The target is a bacterial SHSP domain-containing protein: MDDFDRRILEEFKELERQMGRMLRSSSLSRAIPMTSTSGWQPAVDVYETTEDIIVLMDTAGIEIKHLAITAENKRITVEGRRNLPKRGNVCCIHQLEIEMGYFKRTISFPVSVKFSEPAFSCQNGILEIRLPKENKSCSVP

The starting binder is a nanobody, numbered sequentially: QVQLQESGGGLVQPGGSLRLSCAASGTIISENTMGWYRQAPGKERELVASISPEGFLLYAESVEGRFTISRDNVKNTLYLQMNSLKPEDTAMYYCRDRNTDSWGQGTQVTVSS

Computed backbone of the complex, before any changes:
Amino acid sequence: MDDFDRRILEEFKELERQMGRMLRSSSLSRAIPMTSTSGWQPAVDVYETTEDIIVLMDTAGIEIKHLAITAENKRITVEGRRNLPKRGNVCCIHQLEIEMGYFKRTISFPVSVKFSEPAFSCQNGILEIRLPKENKSCSVP
Amino acid sequence: QVQLQESGGGLVQPGGSLRLSCAASGTIISENTMGWYRQAPGKERELVASISPEGFLLYAESVEGRFTISRDNVKNTLYLQMNSLKPEDTAMYYCRDRNTDSWGQGTQVTVSS
Repeated sequence: MDDFDRRILEEFKELERQMGRMLRSSSLSRAIPMTSTSGWQPAVDVYETTEDIIVLMDTAGIEIKHLAITAENKRITVEGRRNLPKRGNVCCIHQLEIEMGYFKRTISFPVSVKFSEPAFSCQNGILEIRLPKENKSCSVP
Repeated sequence: QVQLQESGGGLVQPGGSLRLSCAASGTIISENTMGWYRQAPGKERELVASISPEGFLLYAESVEGRFTISRDNVKNTLYLQMNSLKPEDTAMYYCRDRNTDSWGQGTQVTVSS
């Protein structure tokens, strides 16, 4: 087995780990892209100000009615689904890069937040979640 | 003058369900961030669920998957569907209009075996 074949096998093993639990129609011999895990992961930035934690998430193409946010003192979980426009009668596919379907993303903070006063806005497909901090100081001096 | 009136509380066994309602007057709930809060004896009042004008939903992790916030804009009424109730959910439940900082008087939910 040459180095190219060895690298291909390792990349498949790593892909299966990244995609979560194994799907159960056939073991490791399957070319199954999906697992039993949380789906794709929207891109997220997290900022800290003196007053707030600010979470920005790329939610382009996600309908607000499909978003659910679960919060506690040091983390939030954002859950939803991205459904892209119908494409008509497709005969072949030349490129697929846009992730869609169910997602669930948990974001943790180094500081506690007061999630009783959250602020939400969505502008140009970017979701902003603003959470007041319990202690109004920055983590860095 | 804003008035919020909660109803639907009561005594229920663990695993049971209740639906809370909050009838609003003097405000249009579809234009405001509305929320359900609860306060157990000896504890601080905490957010349970909220809904923004745009329809963003937020839940406390302790109720995730069990509670559902919703609203009826025609009836100007906020709802909290509570399923799989636990003794830890025992509290006074309050409706709040966050934009006007208005609170209802609360409705008691008691979950006991």

Every structure and binding effect here is computed rather than measured, so treat each as an informed guess.

## Variant 1

The binder's R96 and R98 form salt bridges with target E117. R98 also packs against target E117 and P118 and hydrogen-bonds to their backbone, while binder E54 grazes target I64. Should E54->S + R96->I + R98->S be avoided?

Prediction: Yes, binding drops sharply, and no reliable pose emerges. Losing the charge pairing may be responsible, though the edits cannot be separated.

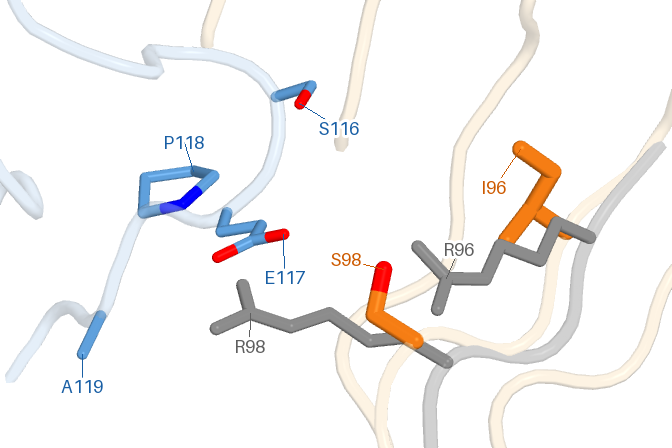
R98->S and R96->I near target E117 and P118, with old side chains gray, new ones orange and target residues blue. Dashes in these pictures mark polar contacts in a single prediction; a bond that most other predictions lack is treated as absent in the text.

## Variant 2

Binder L58 rests on the target's hydrophobic I69, A71, P118 and F120. Should you expect L58->V + R96->H + R98->Y, which also replaces the arginines facing E117, to leave binding intact or change it?

Prediction: Change it, much for the worse. The binder cannot be placed confidently. A shorter side chain at 58 and the missing salt bridges could each contribute.

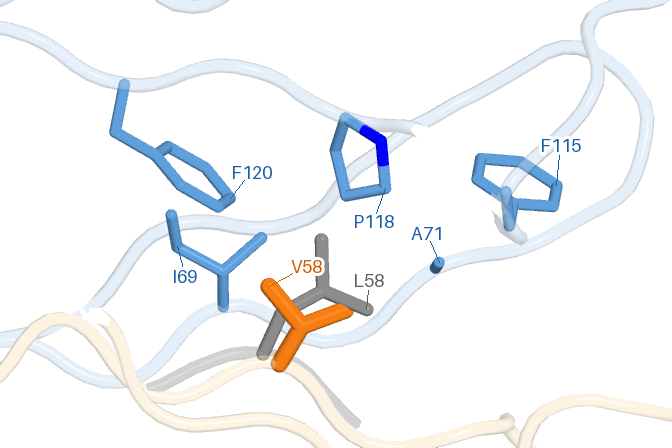
L58->V beside target I69, A71, P118 and F120.

## Variant 3

Binder F56 lies against target I64, L67, F120, C122 and L127. How would you characterise the impact of F56->N on the bound state?

Prediction: It is strongly destabilised, with no dependable pose. A small polar amide is probably a poor substitute for a ring covering this oily patch.

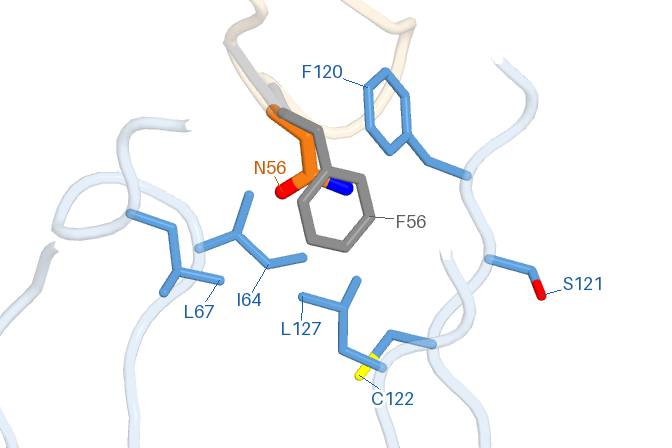
F56->N, overlaid on the earlier pose, with target I64, L67, F120, C122 and L127.

## Variant 4

Binder S52, in CDR2, only brushes target F120. Should S52->N be avoided?

Prediction: Yes, binding falls steeply and the pose becomes uncertain. So light a contact does not explain this, but asparagine may crowd the site or disturb the loop.

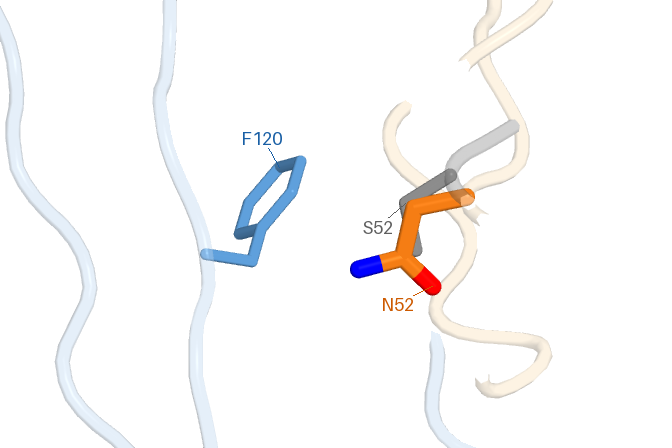
S52->N next to target F120.

## Variant 5

Binder G55 makes glancing contact with target I64. Would G55->F preserve binding or change it?

Prediction: Binding becomes far weaker, without a trustworthy pose. Glycine permits backbone angles that other residues resist, so the CDR2 turn may depend on it.

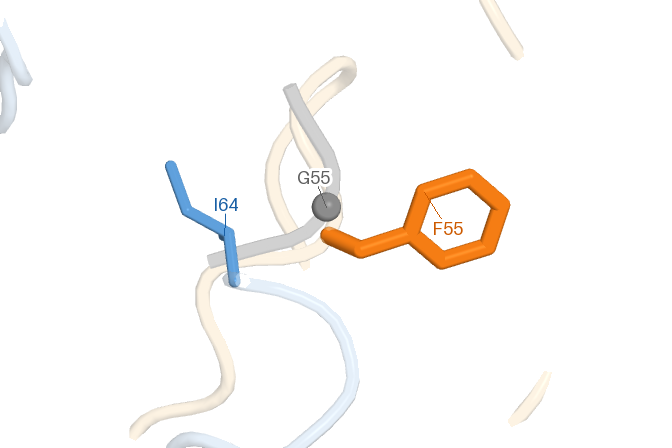
G55->F next to target I64.

## Variant 6

Binder Y59 forms backbone-to-backbone hydrogen bonds with the target's strand residues I69 and A71. What does Y59->N do to the bound state?

Prediction: It is essentially unaltered, and the starting design stays in place. N59 makes the same bonds, suggesting that the tyrosine ring is dispensable.

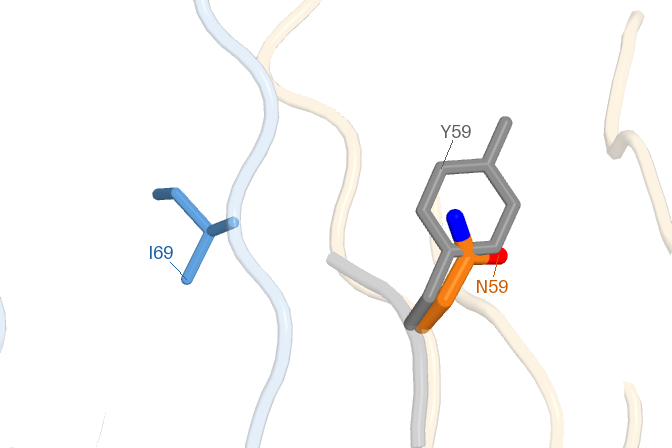
Y59->N alongside target I69.

## Variant 7

Binder S50 skims target F120, F56 covers the patch around it, and Y59 pairs with the target strand. Should S50->N + F56->K + Y59->K be avoided?

Prediction: Yes, binding drops heavily, and no convincing pose remains. A charge on the hydrophobic patch is a plausible cause, although that edit is not tried alone.

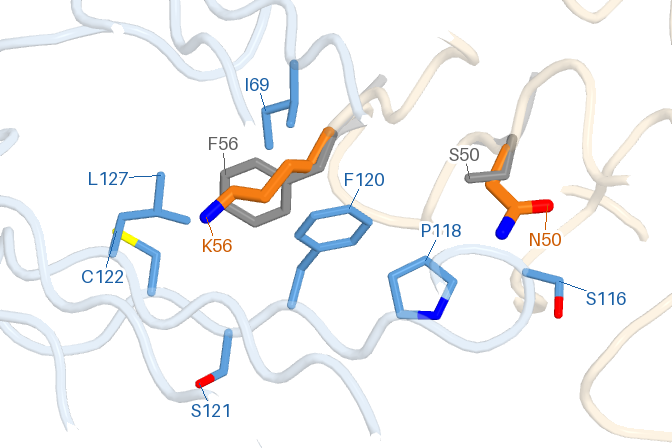
F56->K and S50->N, overlaid on the earlier pose, near target I69, F120, C122 and L127.

## Variant 8

Binder Y59 holds target I69 and A71 through its backbone. Should you expect Y59->V to leave binding intact?

Prediction: No, binding weakens and the pose is in doubt. The contacts offer no explanation, since asparagine is tolerated and valine usually suits strands.

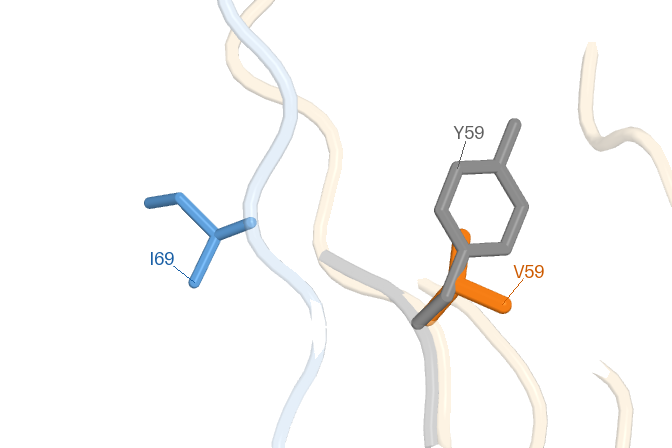
Y59->V alongside target I69.

## Variant 9

Binder L58 and Y59 meet the target around I69 and A71, while R98 grips target E117 and P118. How does L58->F + Y59->H + R98->K affect the bound state?

Prediction: It is destabilised, and no clear pose is found. Lysine keeps the charge but may not reproduce arginine's hydrogen bonds. The other edits could also be responsible.

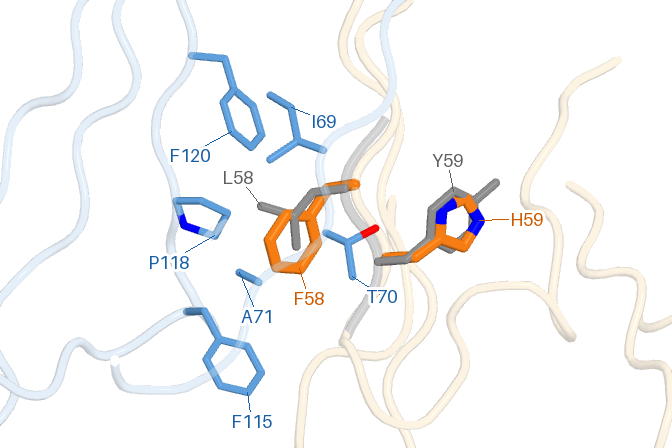
L58->F and Y59->H near target I69, A71, F115 and F120.

## Variant 10

The same binder residues supply hydrophobic packing, strand pairing and a salt bridge to target E117. Should L58->F + Y59->G + R98->V be avoided?

Prediction: Yes, binding drops. G59 keeps the backbone bonds, and F58 adds target F115 to its contacts as binder A60 loses it. V98 makes no lasting contact, which may account for the decline, as might glycine's flexibility.

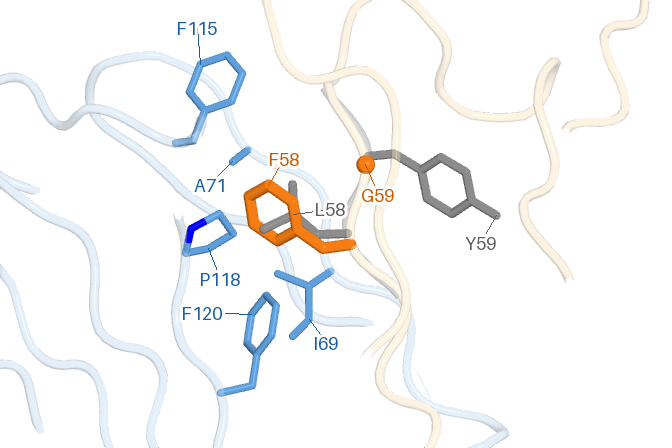
L58->F and Y59->G near target I69, A71, F115 and F120.

## Variant 11

Binder L57, like Y59, bonds backbone to backbone with target I69, while R98 engages target E117. Would L57->P + Y59->S + R98->K leave binding intact or change it?

Prediction: It changes greatly for the worse, leaving no credible pose. Proline lacks a backbone NH and could break the strand pairing, though its effect is not isolated.

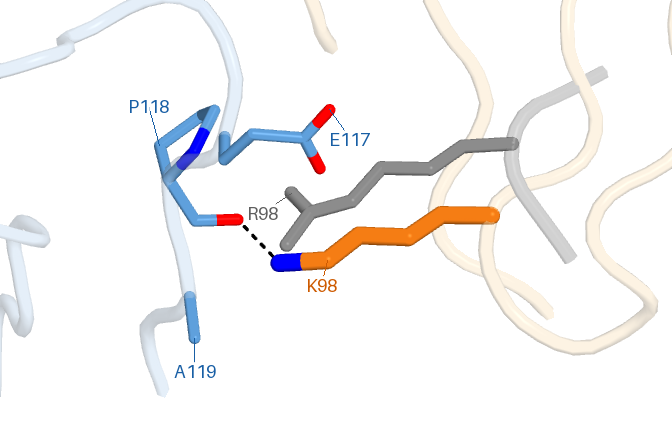
R98->K near target E117, P118 and A119.

## Variant 12

Binder E54 has only a faint contact with target I64. How would you describe the effect of E54->F on the bound state?

Prediction: It is severely destabilised, and the binder's placement is unresolved. The old contact gives little clue why. A bulky ring may suit this turn poorly.

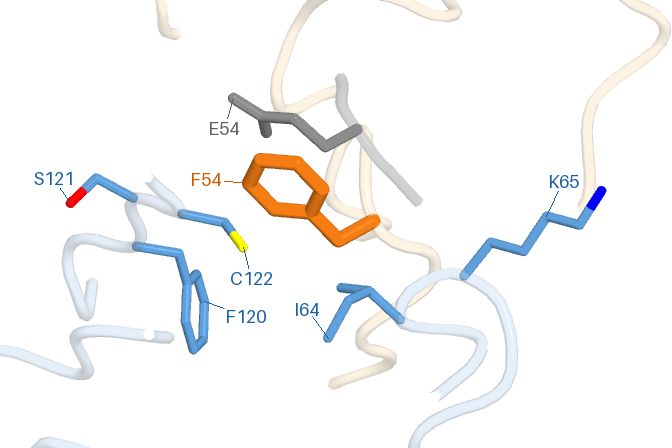
E54->F near target I64, K65, F120 and C122.

## Variant 13

Binder L58 nestles among target I69, A71, P118 and F120. Should L58->R be avoided?

Prediction: Yes, binding suffers badly, with no reliable pose. Burying a charge among nonpolar side chains is probably too costly.

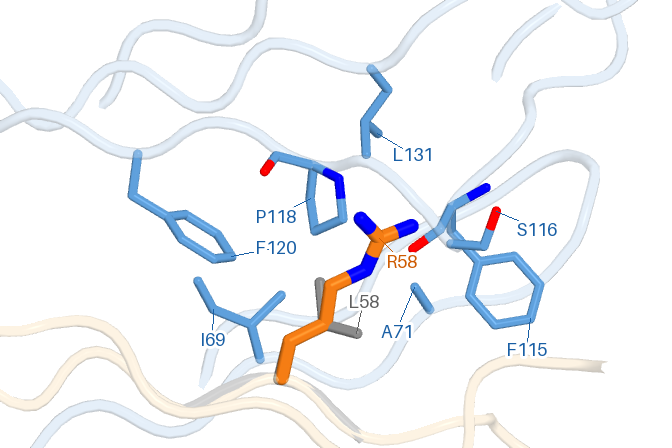
L58->R, overlaid on the earlier pose, among target I69, A71, P118 and F120.

## Variant 14

Binder F56 covers target I64, L67, F120, C122 and L127. Should you expect F56->Y to leave binding intact or change it?

Prediction: Change it, for the better, making this the best design so far. Y56 still packs against I64, F120 and L127, though no longer L67 or C122. The retained ring probably preserves the fit, but these contacts do not explain the gain.

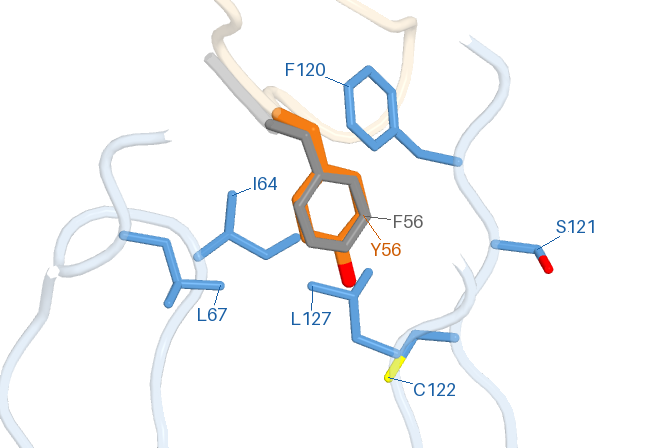
F56->Y against target I64, L67, F120, C122 and L127.

## Variant 15

With Y56 in place, binder R98 leans on target E117 and hydrogen-bonds to the backbone of P118. What is the impact of R98->Q on the bound state?

Prediction: It is stabilised, and Q98 is carried forward alongside Y56. Glutamine keeps those contacts, while binder R96 gains packing against E117. Hydrogen bonding may matter more than charge at 98 in this design.

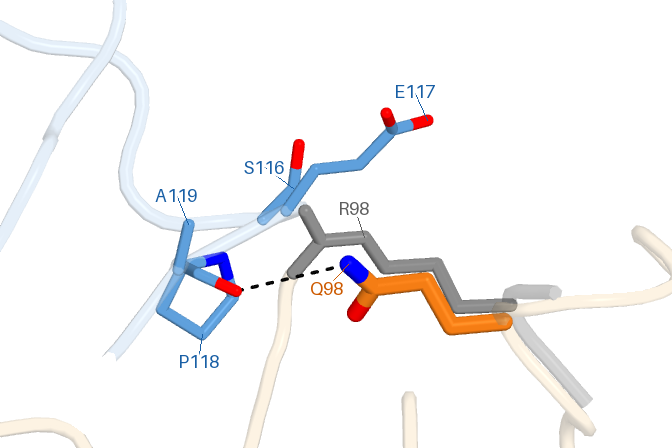
R98->Q beside target E117 and P118.

## Variant 16

Binder N32 and T33, in CDR1, have no persistent target contact, while Q98 meets target E117 and P118. Should N32->S + T33->F + Q98->R be avoided?

Prediction: No, binding improves, and this becomes the best design so far. F33 reaches target P118 and F120, and binder S52 now packs against F120. S32 stays unengaged, and R98 keeps glutamine's contacts. Binder Y37 loses its hold on target S116, and binder L47 leaves P118. The added hydrophobic cover may outweigh these losses, but no single edit can be credited.

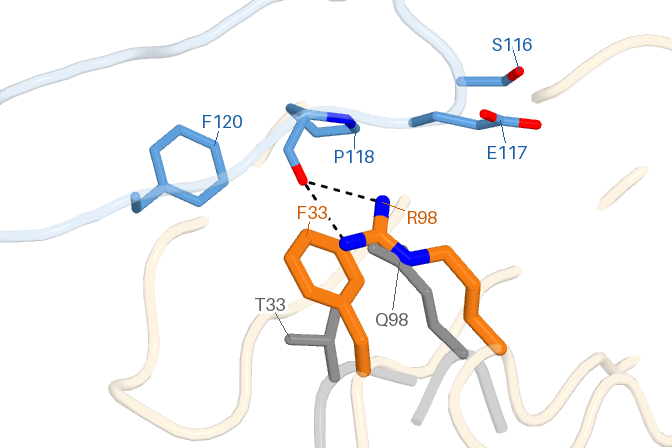
Q98->R and T33->F near target E117, P118 and F120.

## Variant 17

In the best design so far, binder Y56 contacts target I64, L67, F120 and L127. Would Y56->S preserve binding or change it?

Prediction: Binding becomes much weaker, so Y56 stays. S56 reaches only F120, probably leaving the patch underfilled. Binder F33, L58 and E61 lose contact with target P118, A71 and R75, respectively. Regained contacts from binder Y37, L47 and R98 to the target's S116–P118 loop do not compensate.

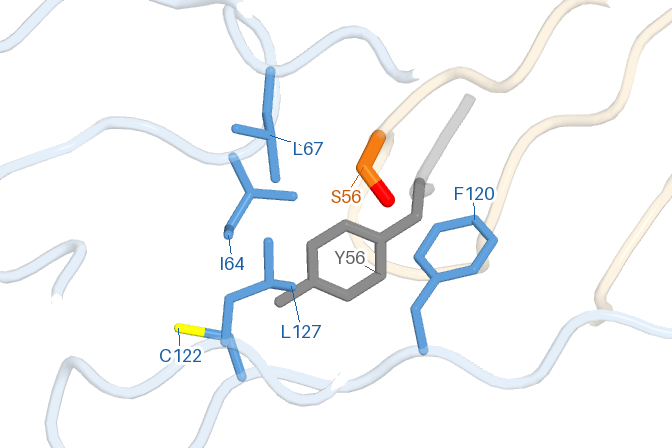
Y56->S facing target I64, L67, F120 and L127.

## Variant 18

Binder F33, Y56 and L58 all touch target F120 and its hydrophobic neighbours. How would you characterise the impact of F33->E + Y56->L + L58->F on the bound state?

Prediction: It is about the same, and these edits are not kept. E33 only grazes F120, L56 trades target L127 for I69, and F58 adds target F115. Binder Y37, L47 and E54 gain contacts, while L47 loses F115 and S52 loses F120. Gains and losses may roughly cancel.

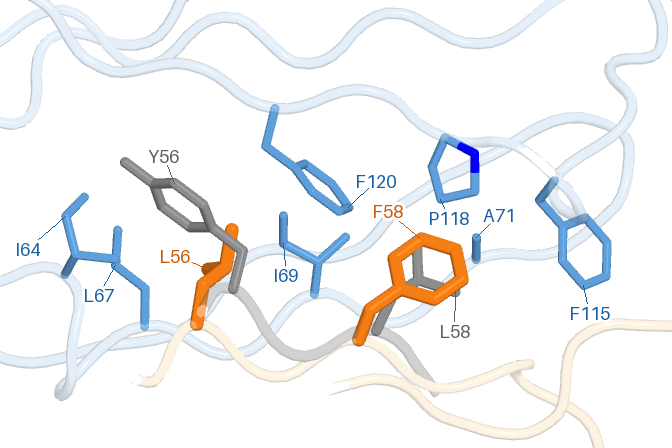
L58->F and Y56->L among target I64, L67, I69, F115 and F120.

## What the target wants

The best design overall is variant 16, carrying N32->S + T33->F + F56->Y and predicted to bind far better than the start: QVQLQESGGGLVQPGGSLRLSCAASGTIISESFMGWYRQAPGKERELVASISPEGYLLYAESVEGRFTISRDNVKNTLYLQMNSLKPEDTAMYYCRDRNTDSWGQGTQVTVSS

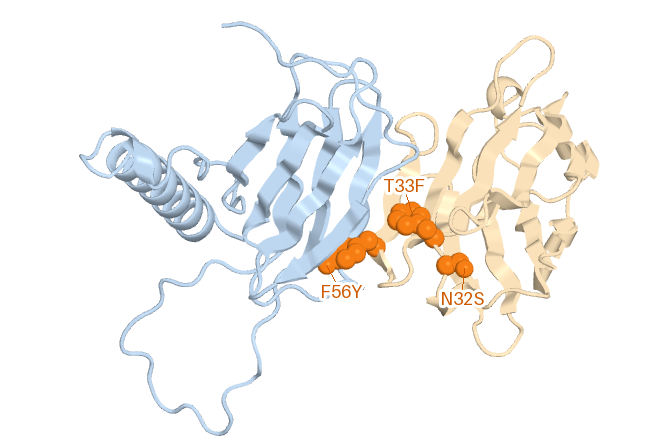
The final complex, with the target pale blue, the binder pale orange and side chains that differ from the start as orange spheres.

The predictions favor hydrophobic cover around target F120. Binder position 56 wants a sizeable, largely nonpolar side chain, with tyrosine best among the single edits. Leucine suits 58, and phenylalanine at 33 extends the cover. Leucine at 56 and phenylalanine at 58 appear tolerable in combination with another edit.

They also favor keeping the backbone pairing of binder 57, 59 and 61 with target I69 and A71, with tyrosine or asparagine at 59. Binder E61 adds a salt bridge to target R75, and L47 and A60 cover target F115. At 98, arginine or glutamine can pack against target E117 and bond to the P118 backbone.

The predictions argue against small polar residues at 56, charge at 58, valine at 59 and probably proline at 57. They also discourage enlarging binder S52, E54 or G55, where each larger residue tried alone proves costly despite light original contacts.